Nanobody design against the Rv0428c-like SH3 domain-containing protein

The target is the histone acetyltransferase Rv0428c-like SH3 domain-containing protein from Miniimonas, possibly just one domain of it.

Target sequence: MEEPLRAGDRVVLRYRLSEAEVAAAPDGPHLTDVVGVLTQVGADAVVVDSRRGPVTVARSAVVLAKRLPPALPRC

Starting nanobody, numbered sequentially along the chain: QVQLVESGGGSVQAGGSLRLSCAASGRTVSDLAMAWFRQAPGKERENVAVIRAGSGSTYYAESVKGRFTISRDNAKNTVYLQMNSLKPEDTAVYYCAAFDFNSYYLNDPDYYEYWGQGTQVTVSS

Computed backbone of the complex, before any changes:
């Protein structure tokens, strides 16, 4: 149903935190998100180049993916 | 498809107040995460305040906390920024922005899909 994700797409991904991430902040969220440009699209995981640096997300953890238009230019 | 139009900008002396308005069309403002950003010349666009979809819980940049208040009026489909105790450092173009859903990172302008044209605020000493 969804269009395939490709390197170069700007996306927001909502994904489940890993067991280790949840354990590190027991009162914290179990879901989070990241926005940025996909730099790697593998069979099992993708890498998003975000303002906070690269974030690797397992494809099985993704709850929602949305393509976004290009970011607004800075200064 | 969402359209945002800011108004209420202008010039004011330090210590004064202004209220900015962001009229939305296309979507109900309570269904969107909405925010105010500002940009001074030569600087990056920075978050000022956020009001989250649904609950309406708010977040403020440290530099404006206690002075600025974000609110929404669902009947007018409008979001406001009440700015009190204005300082020359608050001089900037102020932008209204919207995004489809809540996030822990709504202070990041990269999340926002819809933007207004901006309204100038100038605070003279």

All structures and binding outcomes here are computed predictions, not measurements.

What do F99E and S103H, made together in the binder's CDR3 loop, predict for target engagement?

Result: Probably weaker engagement. F99 rests against target V12, whereas E99 finds no lasting partner. S103 hydrogen-bonds to target D33, but the bulkier H103 only grazes D33 and R14. Neighboring contacts shift too: the binder gains hydrogen bonds to target R14, T32 and D33, while losing contact with P29 and R52 and the salt bridge from its D108 to R51. Neither change can be blamed alone, and the starting design remains the current lead.

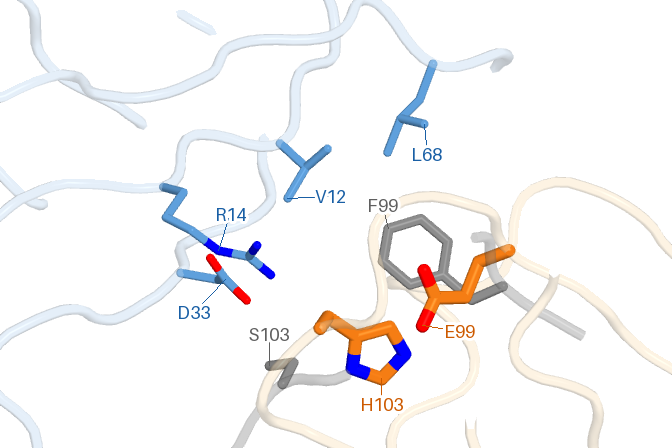
S103H and F99E near target V12, R14, D33 and L68, with old side chains in gray, new ones in orange and target residues in blue. In every panel, a dashed line is a polar contact in that particular model; only those that persist from model to model count as bonds in the text.

A basic question: what does Y111R do to predicted affinity?

Result: Reduces it sharply. Y111, in CDR3, lies against target strand residues V12, D33 and V35 and hydrogen-bonds to both the backbone and side chain of D33. With arginine, no reliable binding arrangement emerges. A flexible, charged side chain probably cannot replace a ring covering valines, even with an aspartate nearby. The change is dropped.

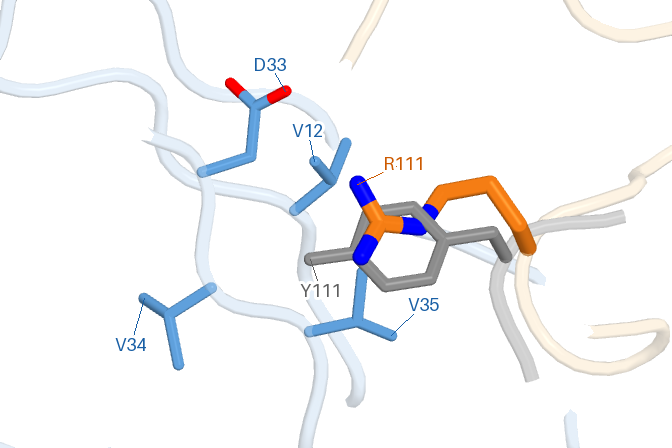
Y111R beside target V12, D33, V34 and V35.

Is the Y105F candidate expected to bind more tightly than the current lead?

Result: No, predicted binding is essentially unchanged. Removing the hydroxyl from this CDR3 ring swaps a contact with target R52 for one with D33. The trade appears even, and Y105 stays.

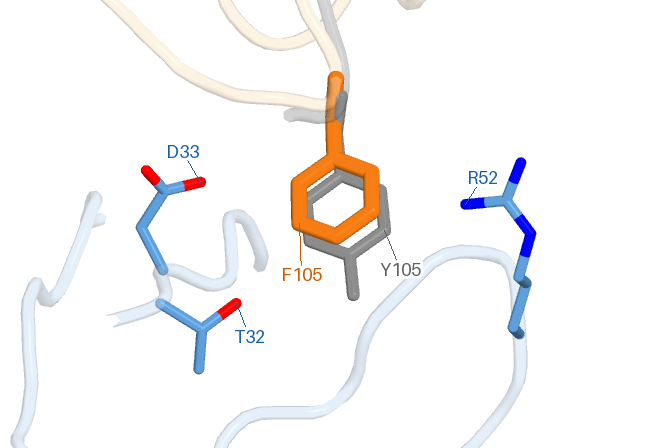
Y105F with target T32, D33 and R52.

Could F101D and D110Q together weaken the modelled interaction?

Result: Yes, they likely weaken it greatly. In CDR3, F101 nestles against target V12, R14 and L64, while D110 forms salt bridges with target R51 and R74 and a backbone hydrogen bond to R10. The candidate cannot be placed with confidence. Putting a charge on a partly hydrophobic patch and removing one from between arginines could each be costly, but this pair does not separate them. Neither is kept.

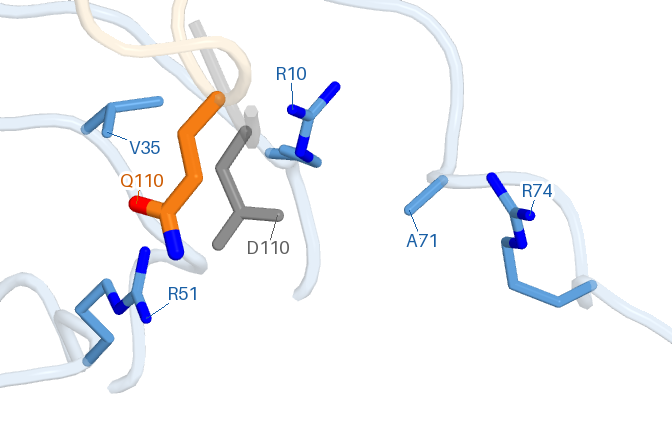
D110Q among target R10, V35, R51, A71 and R74.

Is predicted binding increased, decreased or unchanged by F99D?

Result: Increased. Like the earlier glutamate, D99 gives up the contact with target V12 and gains no stable partner. Elsewhere, binder F101 adds a backbone hydrogen bond to target R14 and a contact with K66, and Y104 adds a backbone hydrogen bond to D33. The binder loses S103's bond to D33 and its contacts with target P29 and R52.

The benefit may come from the loop settling differently, though similar backbone bonds appeared with F99E and S103H, so they are not the whole explanation. The F99D candidate becomes the current lead.

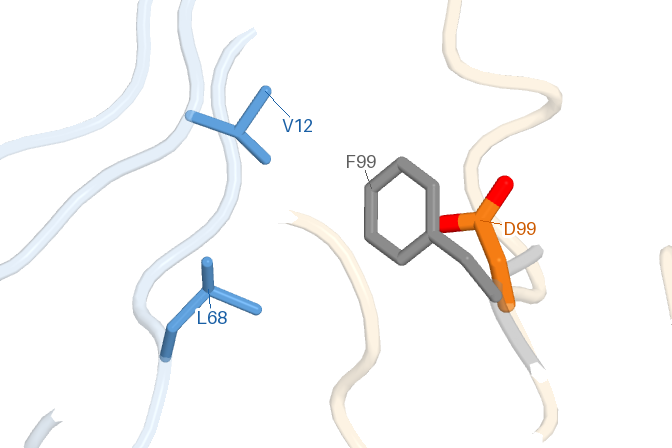
F99D near target V12 and L68.

Is the E113R candidate worth synthesizing if my goal is a higher predicted affinity?

Result: No, it is predicted to bind far worse. E113, late in CDR3, forms a salt bridge with target K66 and touches loop residues L68 and P69. With arginine, the prediction settles on no dependable complex. Reversing the charge plausibly turns attraction to the lysine into repulsion, and E113 stays.

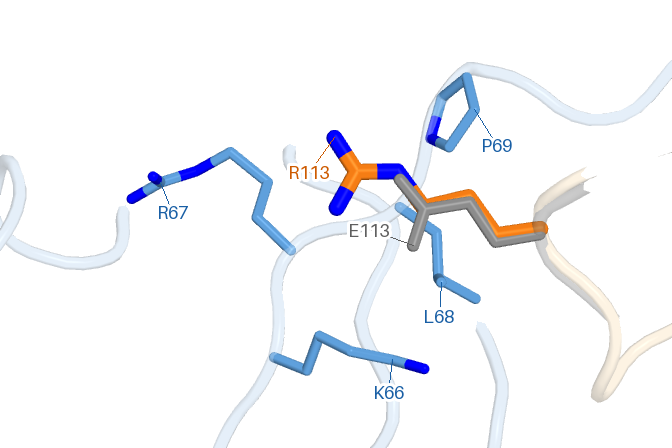
E113R beside target K66, R67, L68 and P69.

What consequence should we expect from S103N for target engagement?

Result: Probably much weaker engagement. In the current lead, S103 only brushes target V12, R14 and D33, yet asparagine leaves the binder's placement uncertain. Such light contacts do not explain the loss. Space may be tight here, which would also fit the earlier histidine candidate. Serine is retained.

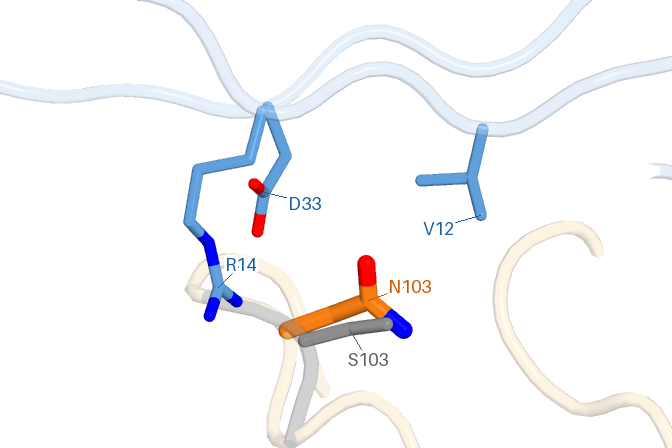
S103N near target V12, R14 and D33.

What does Y105F do to predicted affinity now that the binder carries F99D?

Result: Raises it. Here Y105 hydrogen-bonds to target T32 and leans on D33, and F105 keeps only the D33 contact. Losing a hydrogen bond does not explain a gain, though the hydroxyl may cost more to strip of water than its bond repays. A change that made no difference in the starting design thus helps in this setting, and the current lead now carries F99D and Y105F.

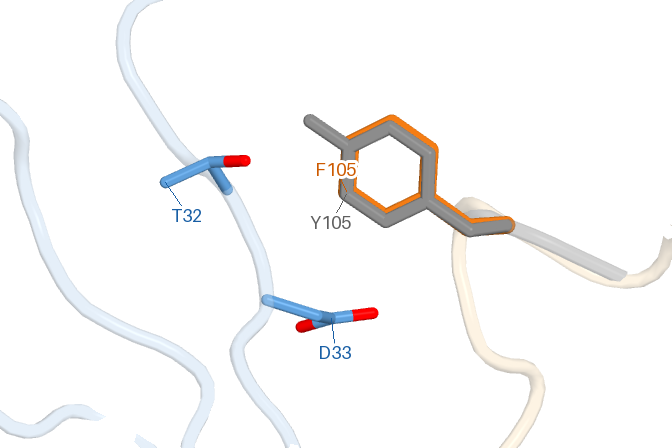
Y105F with target T32 and D33.

Does the D110F candidate bind more tightly than the current lead in the prediction?

Result: No; predicted binding is far weaker. D110 pairs with target loop residues R51 and R74, and its backbone hydrogen-bonds to R10. Phenylalanine yields no trustworthy complex. A bulky, neutral ring cannot form those salt bridges, and the earlier candidate containing D110Q also lacked the charge. The aspartate stays.

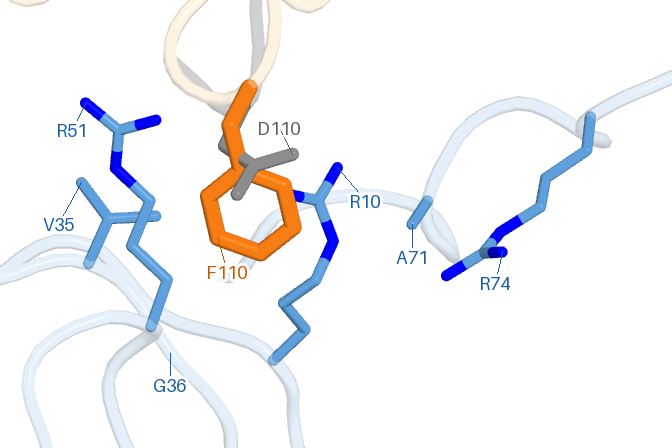
D110F among target R10, V35, G36, R51, A71 and R74.

Could E113A weaken the modelled interaction?

Result: Yes, it likely weakens it. Alanine still touches target P69 but loses the K66 salt bridge and the L68 contact. The penalty is milder than with arginine, which suggests that removing the attraction costs less than reversing the charge. The current lead is unchanged.

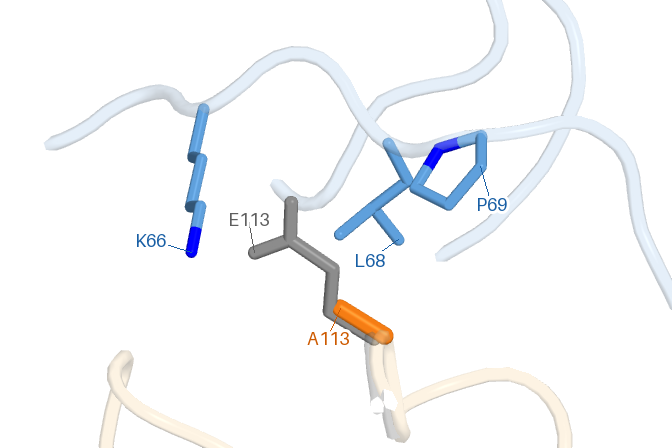
E113A beside target K66, L68 and P69.

How would you classify predicted binding after D108Q: increased, decreased or unchanged?

Result: Decreased, by a large margin. Neither side chain at this CDR3 position holds a lasting target contact. The candidate even gains salt bridges from binder E44 to target R51 and from binder D99 to target K66, plus a hydrogen bond from S103 to target D33, while F101 loses touch with target A65. These contacts do not account for the drop. D108, which is kept, may shape the loop or attract nearby target arginines from a distance.

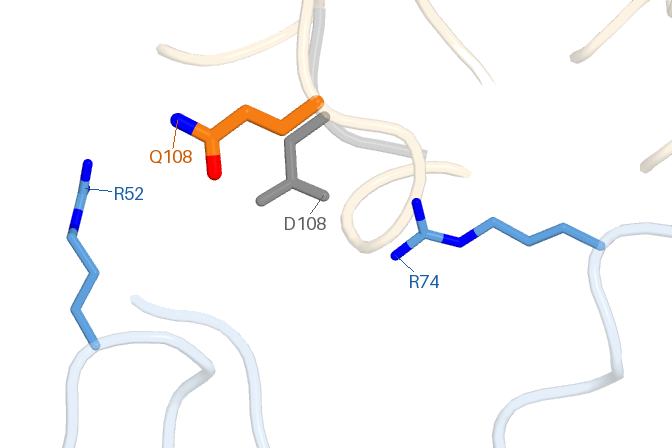
D108Q near target R52 and R74.

Would the F101P candidate be worth making if I want stronger predicted binding?

Result: No, it is expected to bind far worse. F101 now touches target V12, R14, L64, A65 and K66, with a backbone hydrogen bond to R14. The proline candidate has no convincing bound position. Proline has little reach, lacks a backbone NH and constrains the loop, so it could disturb both packing and hydrogen bonding. It is discarded.

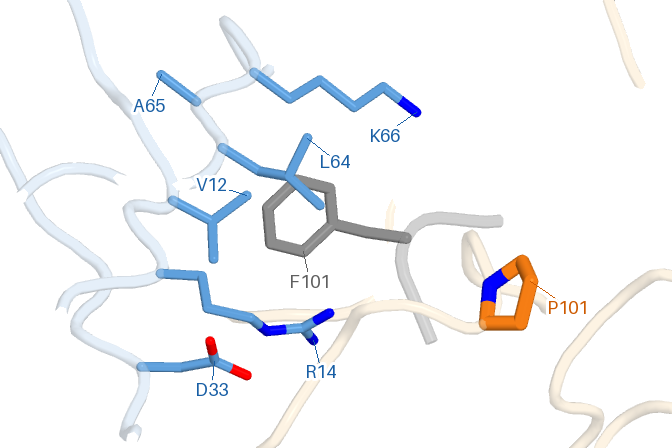
F101P, laid onto the earlier design's pose, with target V12, R14, D33, L64, A65 and K66.

What does the prediction say about F101V and target engagement?

Result: Probably much weaker engagement. Valine merely skims target R14, L64 and K66, losing the V12 and A65 contacts and the backbone bond to R14. New salt bridges, from binder D99 to target K66 and from binder D110 to target R10, do not compensate. Valine is hydrophobic but seems too short for this patch, and it is not adopted.

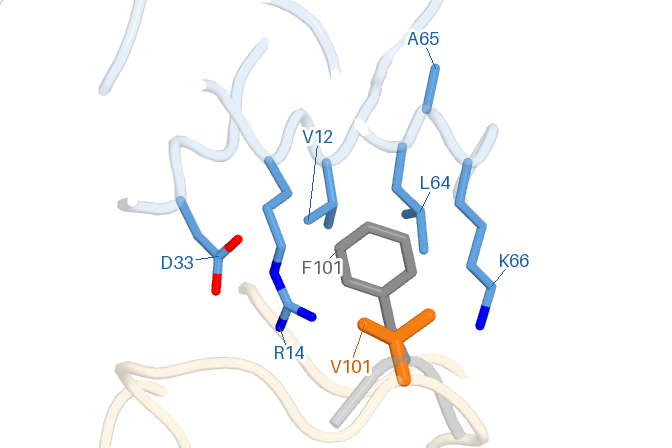
F101V with target V12, R14, D33, L64, A65 and K66.

What do Y111G and E113Q together do to predicted affinity?

Result: They reduce it greatly. Glycine removes the ring covering target V12, D33, V34 and V35, while glutamine removes the charge that pairs with target K66. No credible complex results. Both positions have proved sensitive on their own, but their shares in this loss are unknown. Both changes are dropped.

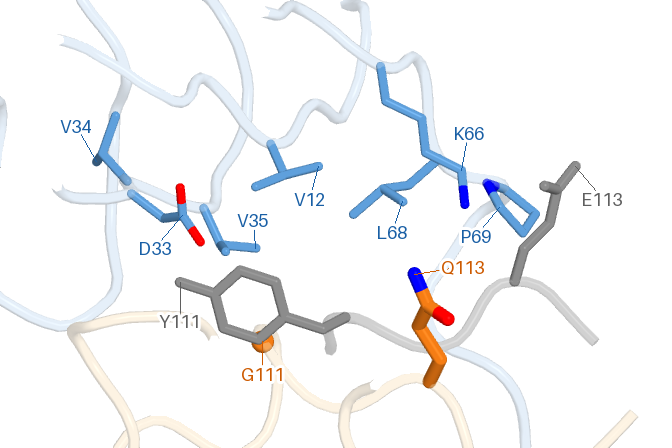
Y111G and E113Q with target V12, D33, V34, V35, K66, L68 and P69.

Is the candidate with F101I and Y104F expected to bind more tightly than the current lead?

Result: Yes, it is predicted to bind more tightly. I101 gives up packing with target R14 and A65 but keeps V12, L64, K66 and the backbone bond to R14. Isoleucine's extra carbon may supply the reach that valine lacks. F104, also in CDR3, preserves the tyrosine's contacts with target R14, L31, T32 and D33, including the backbone bond to D33, so the hydroxyl looks dispensable.

Binder Y111 also gains a hydrogen bond to the backbone of target V35, and E113 adds packing against K66. Neither change can take the credit alone, and both join the current lead.

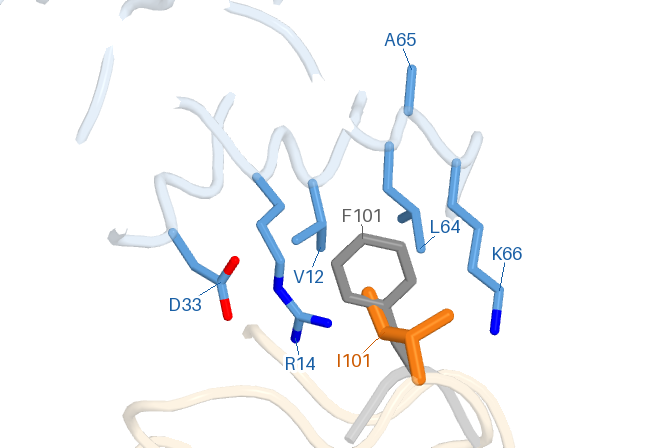
F101I with target V12, R14, D33, L64, A65 and K66.

Could F104I weaken the modelled interaction?

Result: Yes, it likely weakens it severely. F104 spreads across target R14, L31, T32 and D33, and with isoleucine the binder's position becomes unreliable. Tyrosine and phenylalanine both fit here, suggesting that this strand surface needs a flat ring rather than a branched side chain. F104 stays.

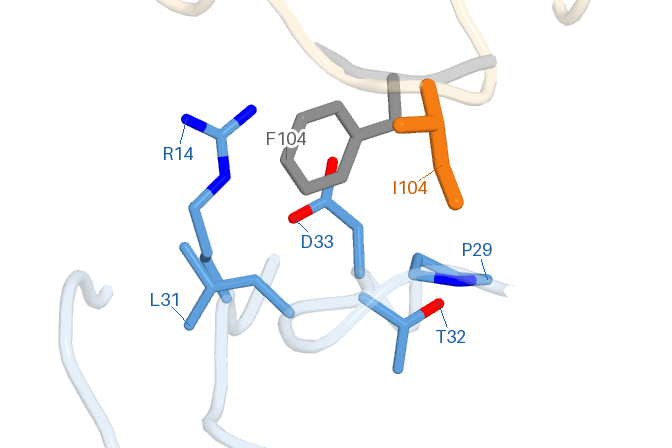
F104I with target R14, P29, L31, T32 and D33.

The best design overall carries F99D, F101I, Y104F and Y105F. It is predicted to bind far better than the start, with a confidently modelled interface.

Final sequence: QVQLVESGGGSVQAGGSLRLSCAASGRTVSDLAMAWFRQAPGKERENVAVIRAGSGSTYYAESVKGRFTISRDNAKNTVYLQMNSLKPEDTAVYYCAADDINSFFLNDPDYYEYWGQGTQVTVSS

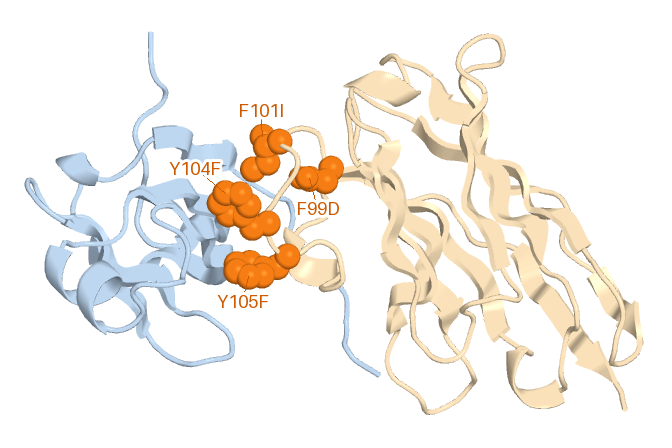
The final complex, with the target in pale blue, the binder in pale orange and side chains that differ from the start as orange spheres.

The predictions favor a CDR3 that covers the target's strands with hydrophobic side chains. Position 101 suits isoleucine or phenylalanine against target V12, L64 and K66. Position 104 suits an aromatic ring over target R14 and L31 to D33, and Y111 covers target V12 and D33 to V35. Backbone hydrogen bonds tie binder positions 101 and 102 to target R14, and 104 to D33. Aspartate is favored over phenylalanine at 99, and with it in place, phenylalanine over tyrosine at 105.

Around that core, the predictions favor acidic side chains facing the target's positive charges: D110 with R51 and R74, D108 with R74, and E113 with K66. Binder D100 also pairs with target K66, and framework residues E44, R45 and W115 touch target R74 or L72, though none of these was varied.

The changes to avoid, on these predictions, are removing the negative charge at 108, 110 or 113, placing valine or proline at 101, and giving up the rings at 104 or 111. Position 103 appears best left as a small serine, despite its light contact with the target.